Side-chain replacements in a nanobody directed at thioredoxin

The target is thioredoxin: MATIDVTEENFEQTVTSEGITLVDAWADWCGPCKRFAPVYEKASEEHTDATFAKLDTEANQGLASALEIQSIPTLMIFRDGILVFREAGALPPAALEDLLKQVKDLDMAEVRRQVEEQNAQQA

The starting nanobody, numbered sequentially rather than by an antibody scheme: QLQLVESGGGLVQAGGSLRLSCTASGSIGSAGWFRQGPGKEREFVAYIISSTGSTYYADSVKGRFTISRDNAKNTLYLQMNSLKSEDTAVYYCAALVVTSPGVRYVWGKGTRVTVSS

Structure prediction before any mutation:
């Protein structure tokens, strides 16, 4: 109930917001997605300080392609607009809770420094 | 780079026991075991939270499997008792690590367990 839907229209605004935003990329035909959905929904009700977004990859095929989503479910986590976690596959509840704790404990000054270093290496 | 290496897999008869090890090249945080059987998707088996030591198990293995760790050896274990043919799979360990940038799971390459009847 506490999840929101993202589309091409609101995706950028949603994931660039201050704080923690999760994105669960899913589709109706995906069995593992359906098993993960209640885990994700329960977490959204327990972690009201974060935004839990869902991306229906069938309804948003252009966005899914632009994000290079090649398997589902895919979980992405952004903190302060920076992608800090991306993995395909469903997580059990304890692992998702632990992951959120780790994301909340990230040293964002260090994360920003690392991102700047990676950008410089690619330039 | 953190590396995880599983060992201890092999052929075992139903009802038997096997102990898997996962040795890390450095300190690991929360970690767990997953498995992928023939023609199936990878599934959760067991997980241990580094900060609390709490353990969690898939329903299919509760009472038969025990996850543990030895911090001095950077090693995660899976004790598997009362093995069944449906436990046949490649077993992977995974650990949650802070990496550049952010957080990710590091996965081992797997160790094969075959349970014969």
């Amino acid at each position: 109930m506490a999840t929101i839907d993202v589309t091409e229209e609101n995706f950028e605004q949603t994931v660039t917001s201050e704080g923690i935003t999760l994105v669960d990329a899913w589709a109706d035909w995906c069995g593992p997605c359906k098993r993960f959905a209640p885990v994700y929904e329960k977490a959204s009700e327990e972690h009201t300080d974060a935004t839990f977004a869902k991306l229906d990859t069938e309804a948003n095929q252009g966005l899914a392609s632009a994000l290079e989503i090649q398997s589902i479910p895919t979980l992405m986590i952004f903190r302060d607009g920076i992608l800090v976690f991306r993995e395909a596959g469903a997580l059990p509840p304890a692992a998702l809770e632990d992951l959120l704790k780790q994301v909340k404990d990230l040293d964002m000054a260090e994360v920003r420094r690392q991102v700047e270093e990676q950008n410089a290496q690619q330039a | 780079q953190l590396q995880l290496v599983e060992s201890g897999g092999g052929l075992v008869q139903a009802g038997g026991s096997l102990r898997l090890s996962c040795t890390a090249s450095g300190s690991i945080g929360s970690a767990g075991w997953f498995r992928q059987g023939p023609g199936k998707e990878r599934e959760f088996v067991a997980y241990i939270i580094s900060s609390t030591g709490s353990t969690y198990y898939a329903d299919s293995v509760k009472g038969r499997f025990t996850i543990s760790r030895d911090n001095a050896k950077n090693t995660l274990y899976l004790q598997m008792n009362s093995l069944k043919s449906e436990d046949t799979a490649v077993y992977y360990c995974a650990a949650l690590v802070v990496t550049s940038p952010g957080v990710r799971y590091v996965w081992g390459k797997g160790t094969r367990v075959t349970v014969s009847s």

All structures and changes in binding described here are computed, not measured.

With p.Pro101Gly and p.Val103Thr, the nanobody is predicted to grip the target less well, and the starting sequence remains the parent, the best design so far. In the parent, Pro101 rests on target Val115, while binder Val103 forms a backbone hydrogen bond with target Val84 and lies against Leu99, Gln102 and Leu106. The variant cannot be placed reliably. A more flexible loop or a hydroxyl in a largely nonpolar site could be responsible.

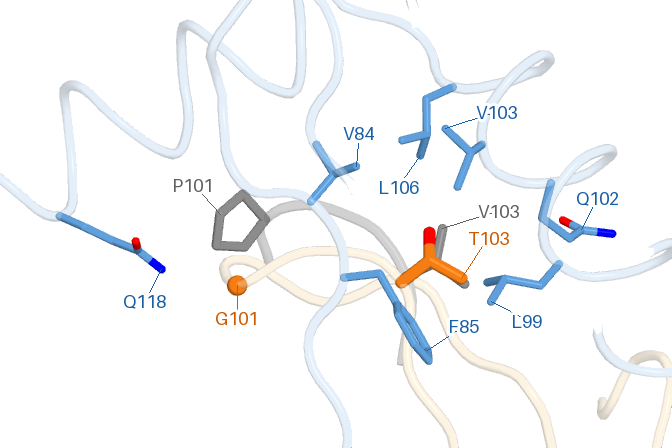
Replacements p.Pro101Gly and p.Val103Thr laid onto the parent's pose, with old side chains gray, new ones orange, and target residues, including Val84, Leu99 and Leu106, blue. The close-ups each come from a single predicted structure, whose polar contacts are dashed; the description keeps to bonds found in a majority of the models.

The next change is p.Val103Leu, and the computed verdict is strongly stabilizing for binding. Leucine keeps the backbone bond to target Val84 and the contacts with Gln102 and Leu106, and trades Leu99 for the target's own Val103. Binder Leu96 meanwhile gains target Phe85 and loses Asp98. The longer nonpolar side chain probably fills the site better, and this design becomes the parent.

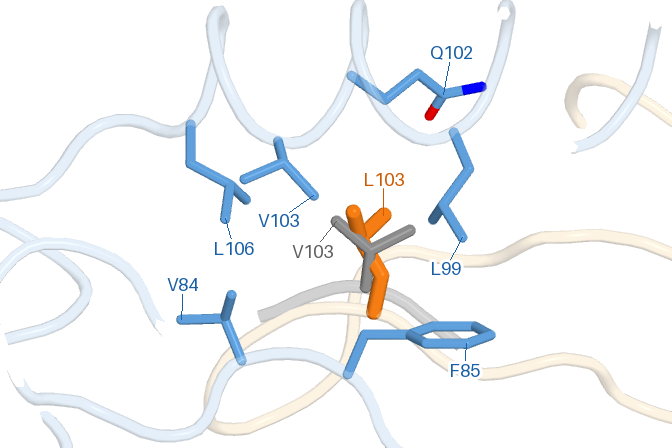
Replacement p.Val103Leu among target Val84, Phe85, Leu99, Gln102, Val103 and Leu106.

For p.Tyr47Leu, p.Leu96Ser and p.Gly102Met together, predicted affinity worsens. Leu47 adds target Ala94 to the existing Ala95 contact, and Met102 lies along target Leu83, Val84 and Phe85, where glycine made little contact. Ser96, however, exchanges packing against target Phe85, Leu99 and Gln102 for a hydrogen bond to Gln102, and binder Leu103 shifts from target Val103 and Leu106 to Phe85 and Leu99. The lost packing may outweigh the gains, and the parent is kept.

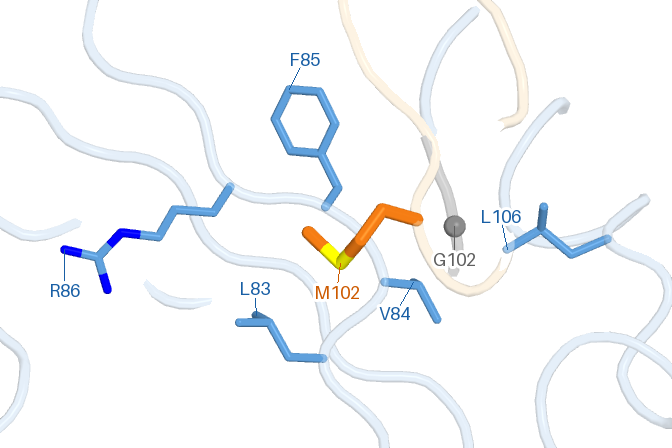
Replacement p.Gly102Met beside target Leu83, Val84, Phe85, Arg86 and Leu106.

With p.Leu96His, the modelled grip on the target is far weaker, so leucine stays. Leu96 contacts target Phe85, Leu99 and Gln102, whereas the histidine variant yields no dependable model of the complex. A rigid, polar ring probably suits these mostly hydrophobic neighbours poorly.

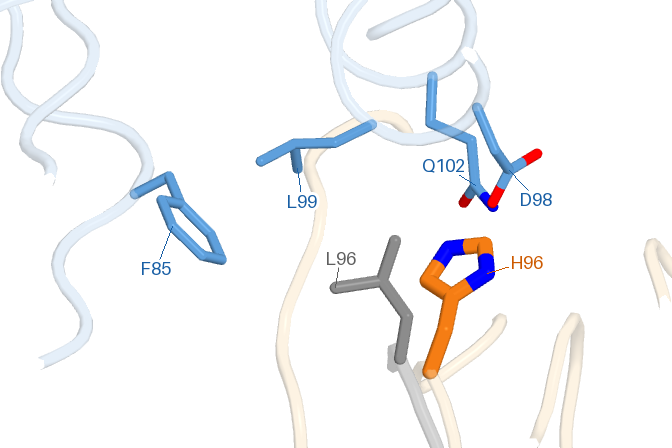
Replacement p.Leu96His laid onto the parent's pose, with target Phe85, Asp98, Leu99 and Gln102.

The replacement p.Pro101Asn is computed to stabilize binding and is carried forward. Proline sits against target Val115, while asparagine only brushes Leu83, Val84, Val111, Val115 and Gln118. A backbone hydrogen bond from binder Ser100 to target Gln118 also disappears. These contacts do not explain the gain.

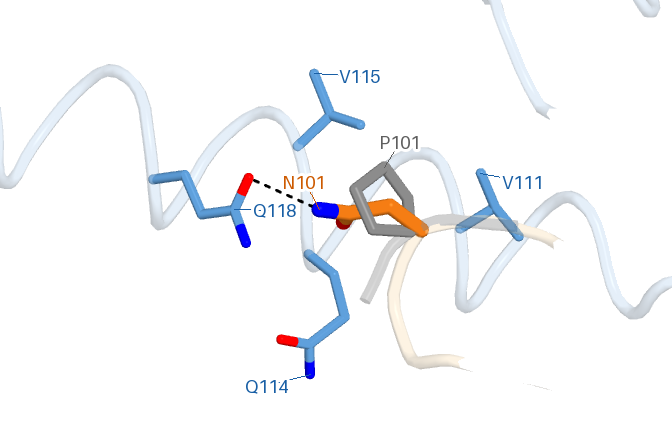
Replacement p.Pro101Asn near target Val111, Gln114, Val115 and Gln118.

The next design carries p.Leu103Gly, and predicted affinity falls sharply. Leu103 pairs with the backbone of target Val84 and presses against Gln102, Val103 and Leu106, but with glycine no trustworthy binding arrangement emerges. Glycine could still form the backbone bond, so the loss likely reflects missing side-chain packing or added flexibility. The parent is unchanged.

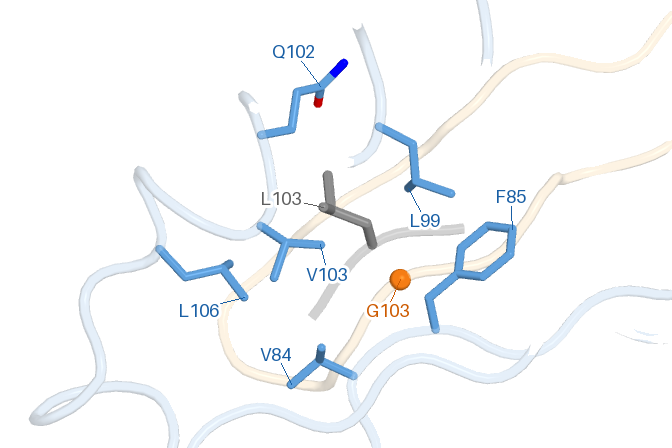
Replacement p.Leu103Gly with target Val84, Gln102, Val103 and Leu106.

With p.Ile49Glu and p.Arg104Asp, the binder is expected to hold the target better, and both enter the parent. Glu49 retains isoleucine's contact with target Asp98 and adds a salt bridge to target Lys101, while binder Tyr47 gains packing against Asp98. Arg104 only grazes target Phe85, and its successor Asp104 lies near target Glu87. Both new acids thus sit close to like charges. The salt bridge may more than compensate, although neither replacement is tested alone.

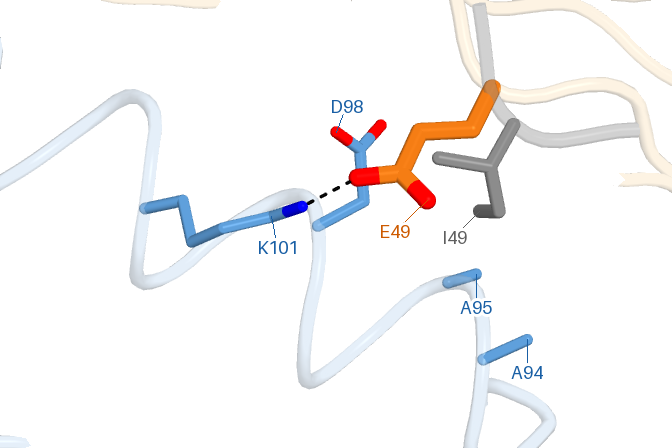
Replacement p.Ile49Glu facing target Ala94, Ala95, Asp98 and Lys101.

The change to p.Asn101Phe, p.Leu103Met and p.Tyr105Ile is stabilizing for binding in the prediction, and this design becomes the parent. Phe101 settles against target Gln114, Val115 and Gln118, on a helix that asparagine hardly reaches. Met103 keeps the bond to target Val84 and the Gln102 and Leu106 contacts, gaining Phe85 and Leu99 while losing Val103. Ile105 retains target Phe85 and Glu87 but gives up Leu91. Binder Phe34 and Tyr47 also gain target Pro92 and Ala94, respectively. Broader packing plausibly helps, but the credit belongs to the set.

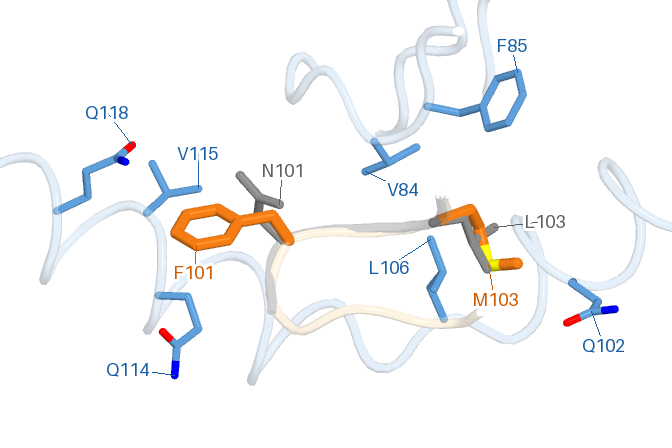
Replacements p.Asn101Phe and p.Leu103Met with target Val84, Phe85, Leu106, Gln114, Val115 and Gln118.

After p.Glu49Lys, p.Gly102Phe and p.Asp104Arg, computed affinity is much worse, and none is retained. In the parent, Glu49 pairs with target Lys101, Gly102 skims Val84, Leu106 and Val111, and Asp104 neighbours Glu87. The variant's position on the target is uncertain, so a broken salt bridge and crowding by the new ring are only possibilities.

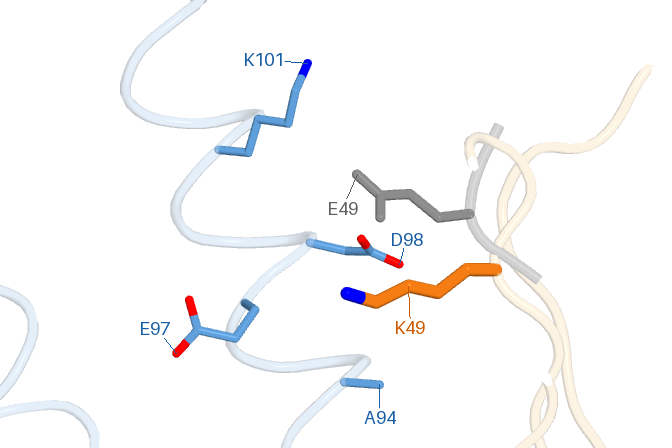
Replacement p.Glu49Lys with target Ala94, Glu97, Asp98 and Lys101.

With p.Phe101Trp, the predicted grip weakens, and phenylalanine stays. The packing against target Gln114, Val115 and Gln118 gives way to glancing contact with Leu83, Val84 and Val111. The larger ring apparently cannot take up the same seat on the helix.

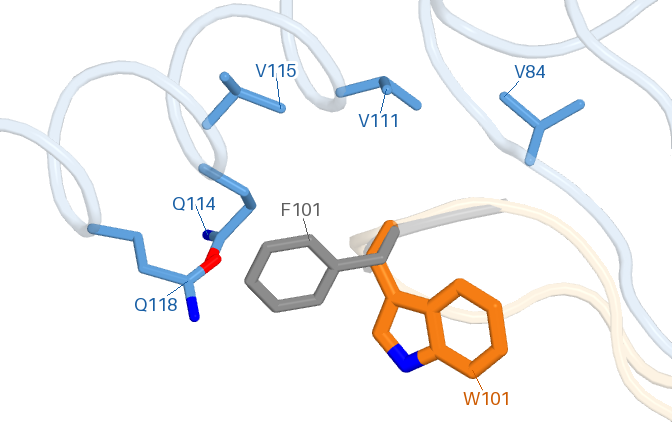
Replacement p.Phe101Trp near target Val84, Val111, Gln114, Val115 and Gln118.

For the pair p.Glu49Arg and p.Leu96His, the computed verdict is strongly destabilizing, and the parent stands. The replacements remove the acid that pairs with target Lys101 and the leucine that contacts target Leu99, and no reliable complex is obtained. Histidine alone is already unfavourable in an earlier parent, so arginine's share is unclear.

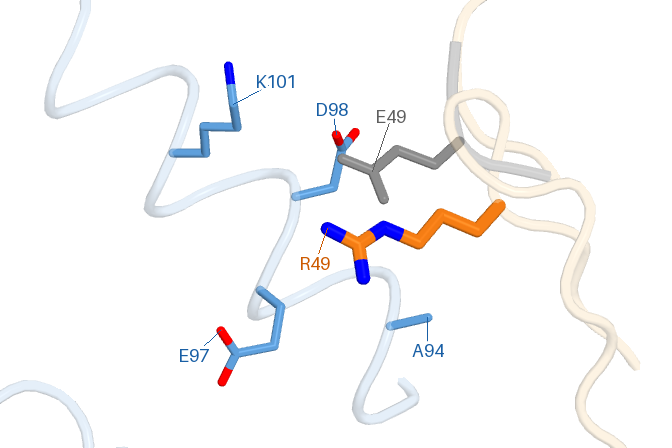
Replacement p.Glu49Arg beside target Ala94, Glu97, Asp98 and Lys101.

The next design combines p.Glu49Tyr and p.Phe101Ile, and modelled affinity drops steeply. Tyr49 contacts target Ala94 and Asp98 and hydrogen bonds to the Ala94 backbone, but lacks the salt bridge to Lys101. Ile101 keeps target Gln114 and Val115 but not Gln118, and binder Leu96 gains target Asp98. The new contacts seem not to offset those lost, and neither replacement is kept.

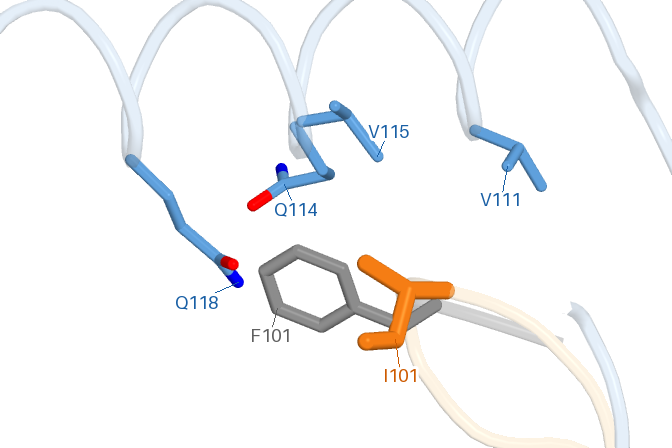
Replacement p.Phe101Ile with target Val111, Gln114, Val115 and Gln118.

With p.Ser51Val, p.Met103His and p.Ile105Met, the binder is predicted to grip far less well, leaving the parent in place. There, Ser51 scarcely meets target Lys101, Met103 occupies the site lined by Phe85, Leu99, Gln102 and Leu106, and Ile105 leans on Phe85 and Glu87. The variant's contacts cannot be assigned with confidence. Polar histidine in the largely hydrophobic site is a reasonable suspect, though its effect is not isolated.

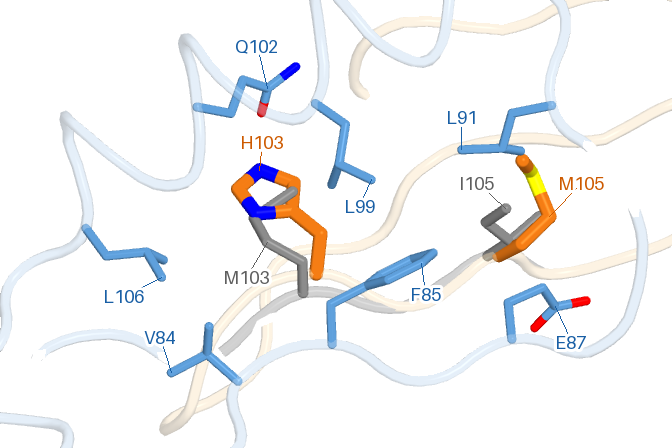
Replacements p.Met103His and p.Ile105Met laid onto the parent's pose, with target Val84, Phe85, Glu87, Leu99 and Leu106.

The combination of p.Glu49Tyr and p.Asp104Tyr is computed to destabilize binding greatly and is set aside. It removes the acids near target Asp98 and Glu87, yet produces no well-defined complex. Losing the salt bridge to target Lys101, or accommodating bulky rings, may cost more than relieving repulsion saves.

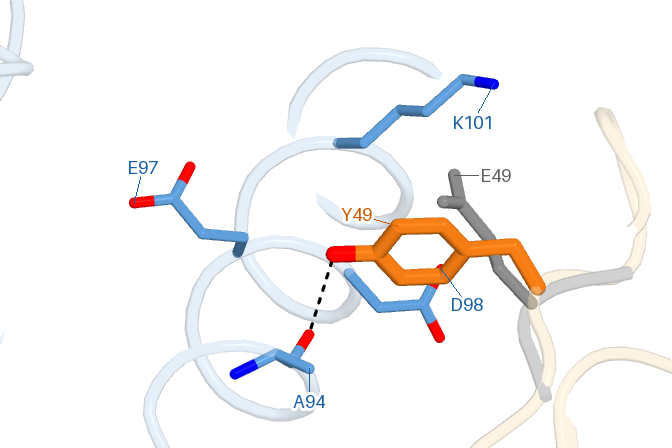
Replacement p.Glu49Tyr facing target Ala94, Glu97, Asp98 and Lys101.

For p.Leu96Ser, p.Met103Val and p.Ile105Thr, predicted affinity is far lower, and the parent is retained. Ser96 loses target Leu99 and makes a backbone hydrogen bond with Gln102. Binder Val103 has the same partners as methionine, but Thr105 falls almost out of contact with target Phe85 and Glu87. Binder Phe34 also loses target Pro92, and the salt bridges from binder Glu41 and Glu49 to target Arg35 and Lys101 break. Smaller central side chains may therefore loosen the wider interface.

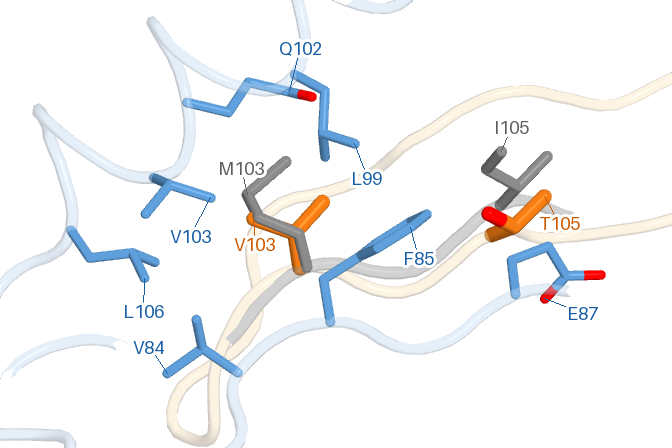
Replacements p.Met103Val and p.Ile105Thr with target Val84, Phe85, Glu87, Leu99 and Leu106.

With p.Glu49Lys alone, the modelled grip is much weaker, and glutamate stays. Lysine still lies against target Asp98 and forms salt bridges with Glu97 and Asp98, but the pairing with target Lys101 is gone. The new contacts look favourable and do not themselves explain the loss. Placing a positive charge near Lys101, instead of a partner for it, may matter more.

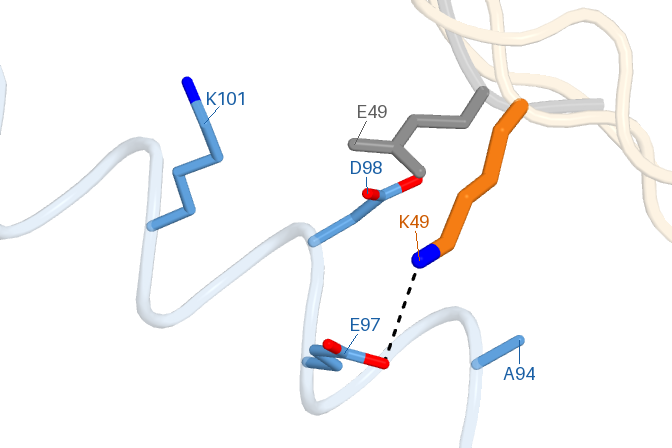
Replacement p.Glu49Lys among target Ala94, Glu97, Asp98 and Lys101.

The best design overall carries p.Ile49Glu, p.Pro101Phe, p.Val103Met, p.Arg104Asp and p.Tyr105Ile. Its interface is modelled with confidence, and it is predicted to bind far better than the starting nanobody.

Its sequence is: QLQLVESGGGLVQAGGSLRLSCTASGSIGSAGWFRQGPGKEREFVAYIESSTGSTYYADSVKGRFTISRDNAKNTLYLQMNSLKSEDTAVYYCAALVVTSFGMDIVWGKGTRVTVSS

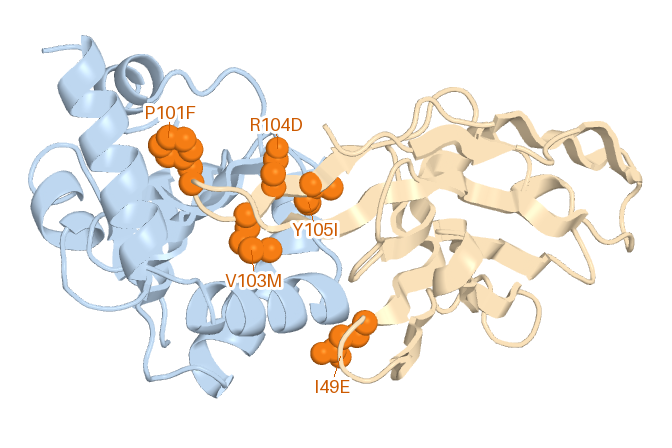
The whole final complex, with the target pale blue, the binder pale orange and side chains that differ from the start as orange spheres.

The predictions favour a hydrophobic centre against target Phe85, Leu99 and Leu106. Binder position 103 does best with a long nonpolar side chain, leucine or methionine, and its backbone paired with target Val84. Leu96 and Ile105 flank it, and at position 101 phenylalanine suits the helix around target Val115 better than tryptophan does.

Around this centre, the favoured design has glutamate at binder position 49, paired with target Lys101, while the separate value of Asp104 is unknown. Unchanged binder residues complete the interface: Phe34 and Phe44 cover target Pro92, Tyr47 and Tyr56 meet Ala94, Ser30 and Tyr47 hydrogen bond to Asp98, Glu41 pairs with Arg35, and Trp107 bonds to Glu87. The predictions argue most directly against glycine at binder position 103, histidine at 96, lysine at 49 and tryptophan at 101. Polar residues at 103, serine at 96, threonine at 105, bulky residues at 102, and arginine or tyrosine at 49 also warrant caution, although they appear only in combined replacements.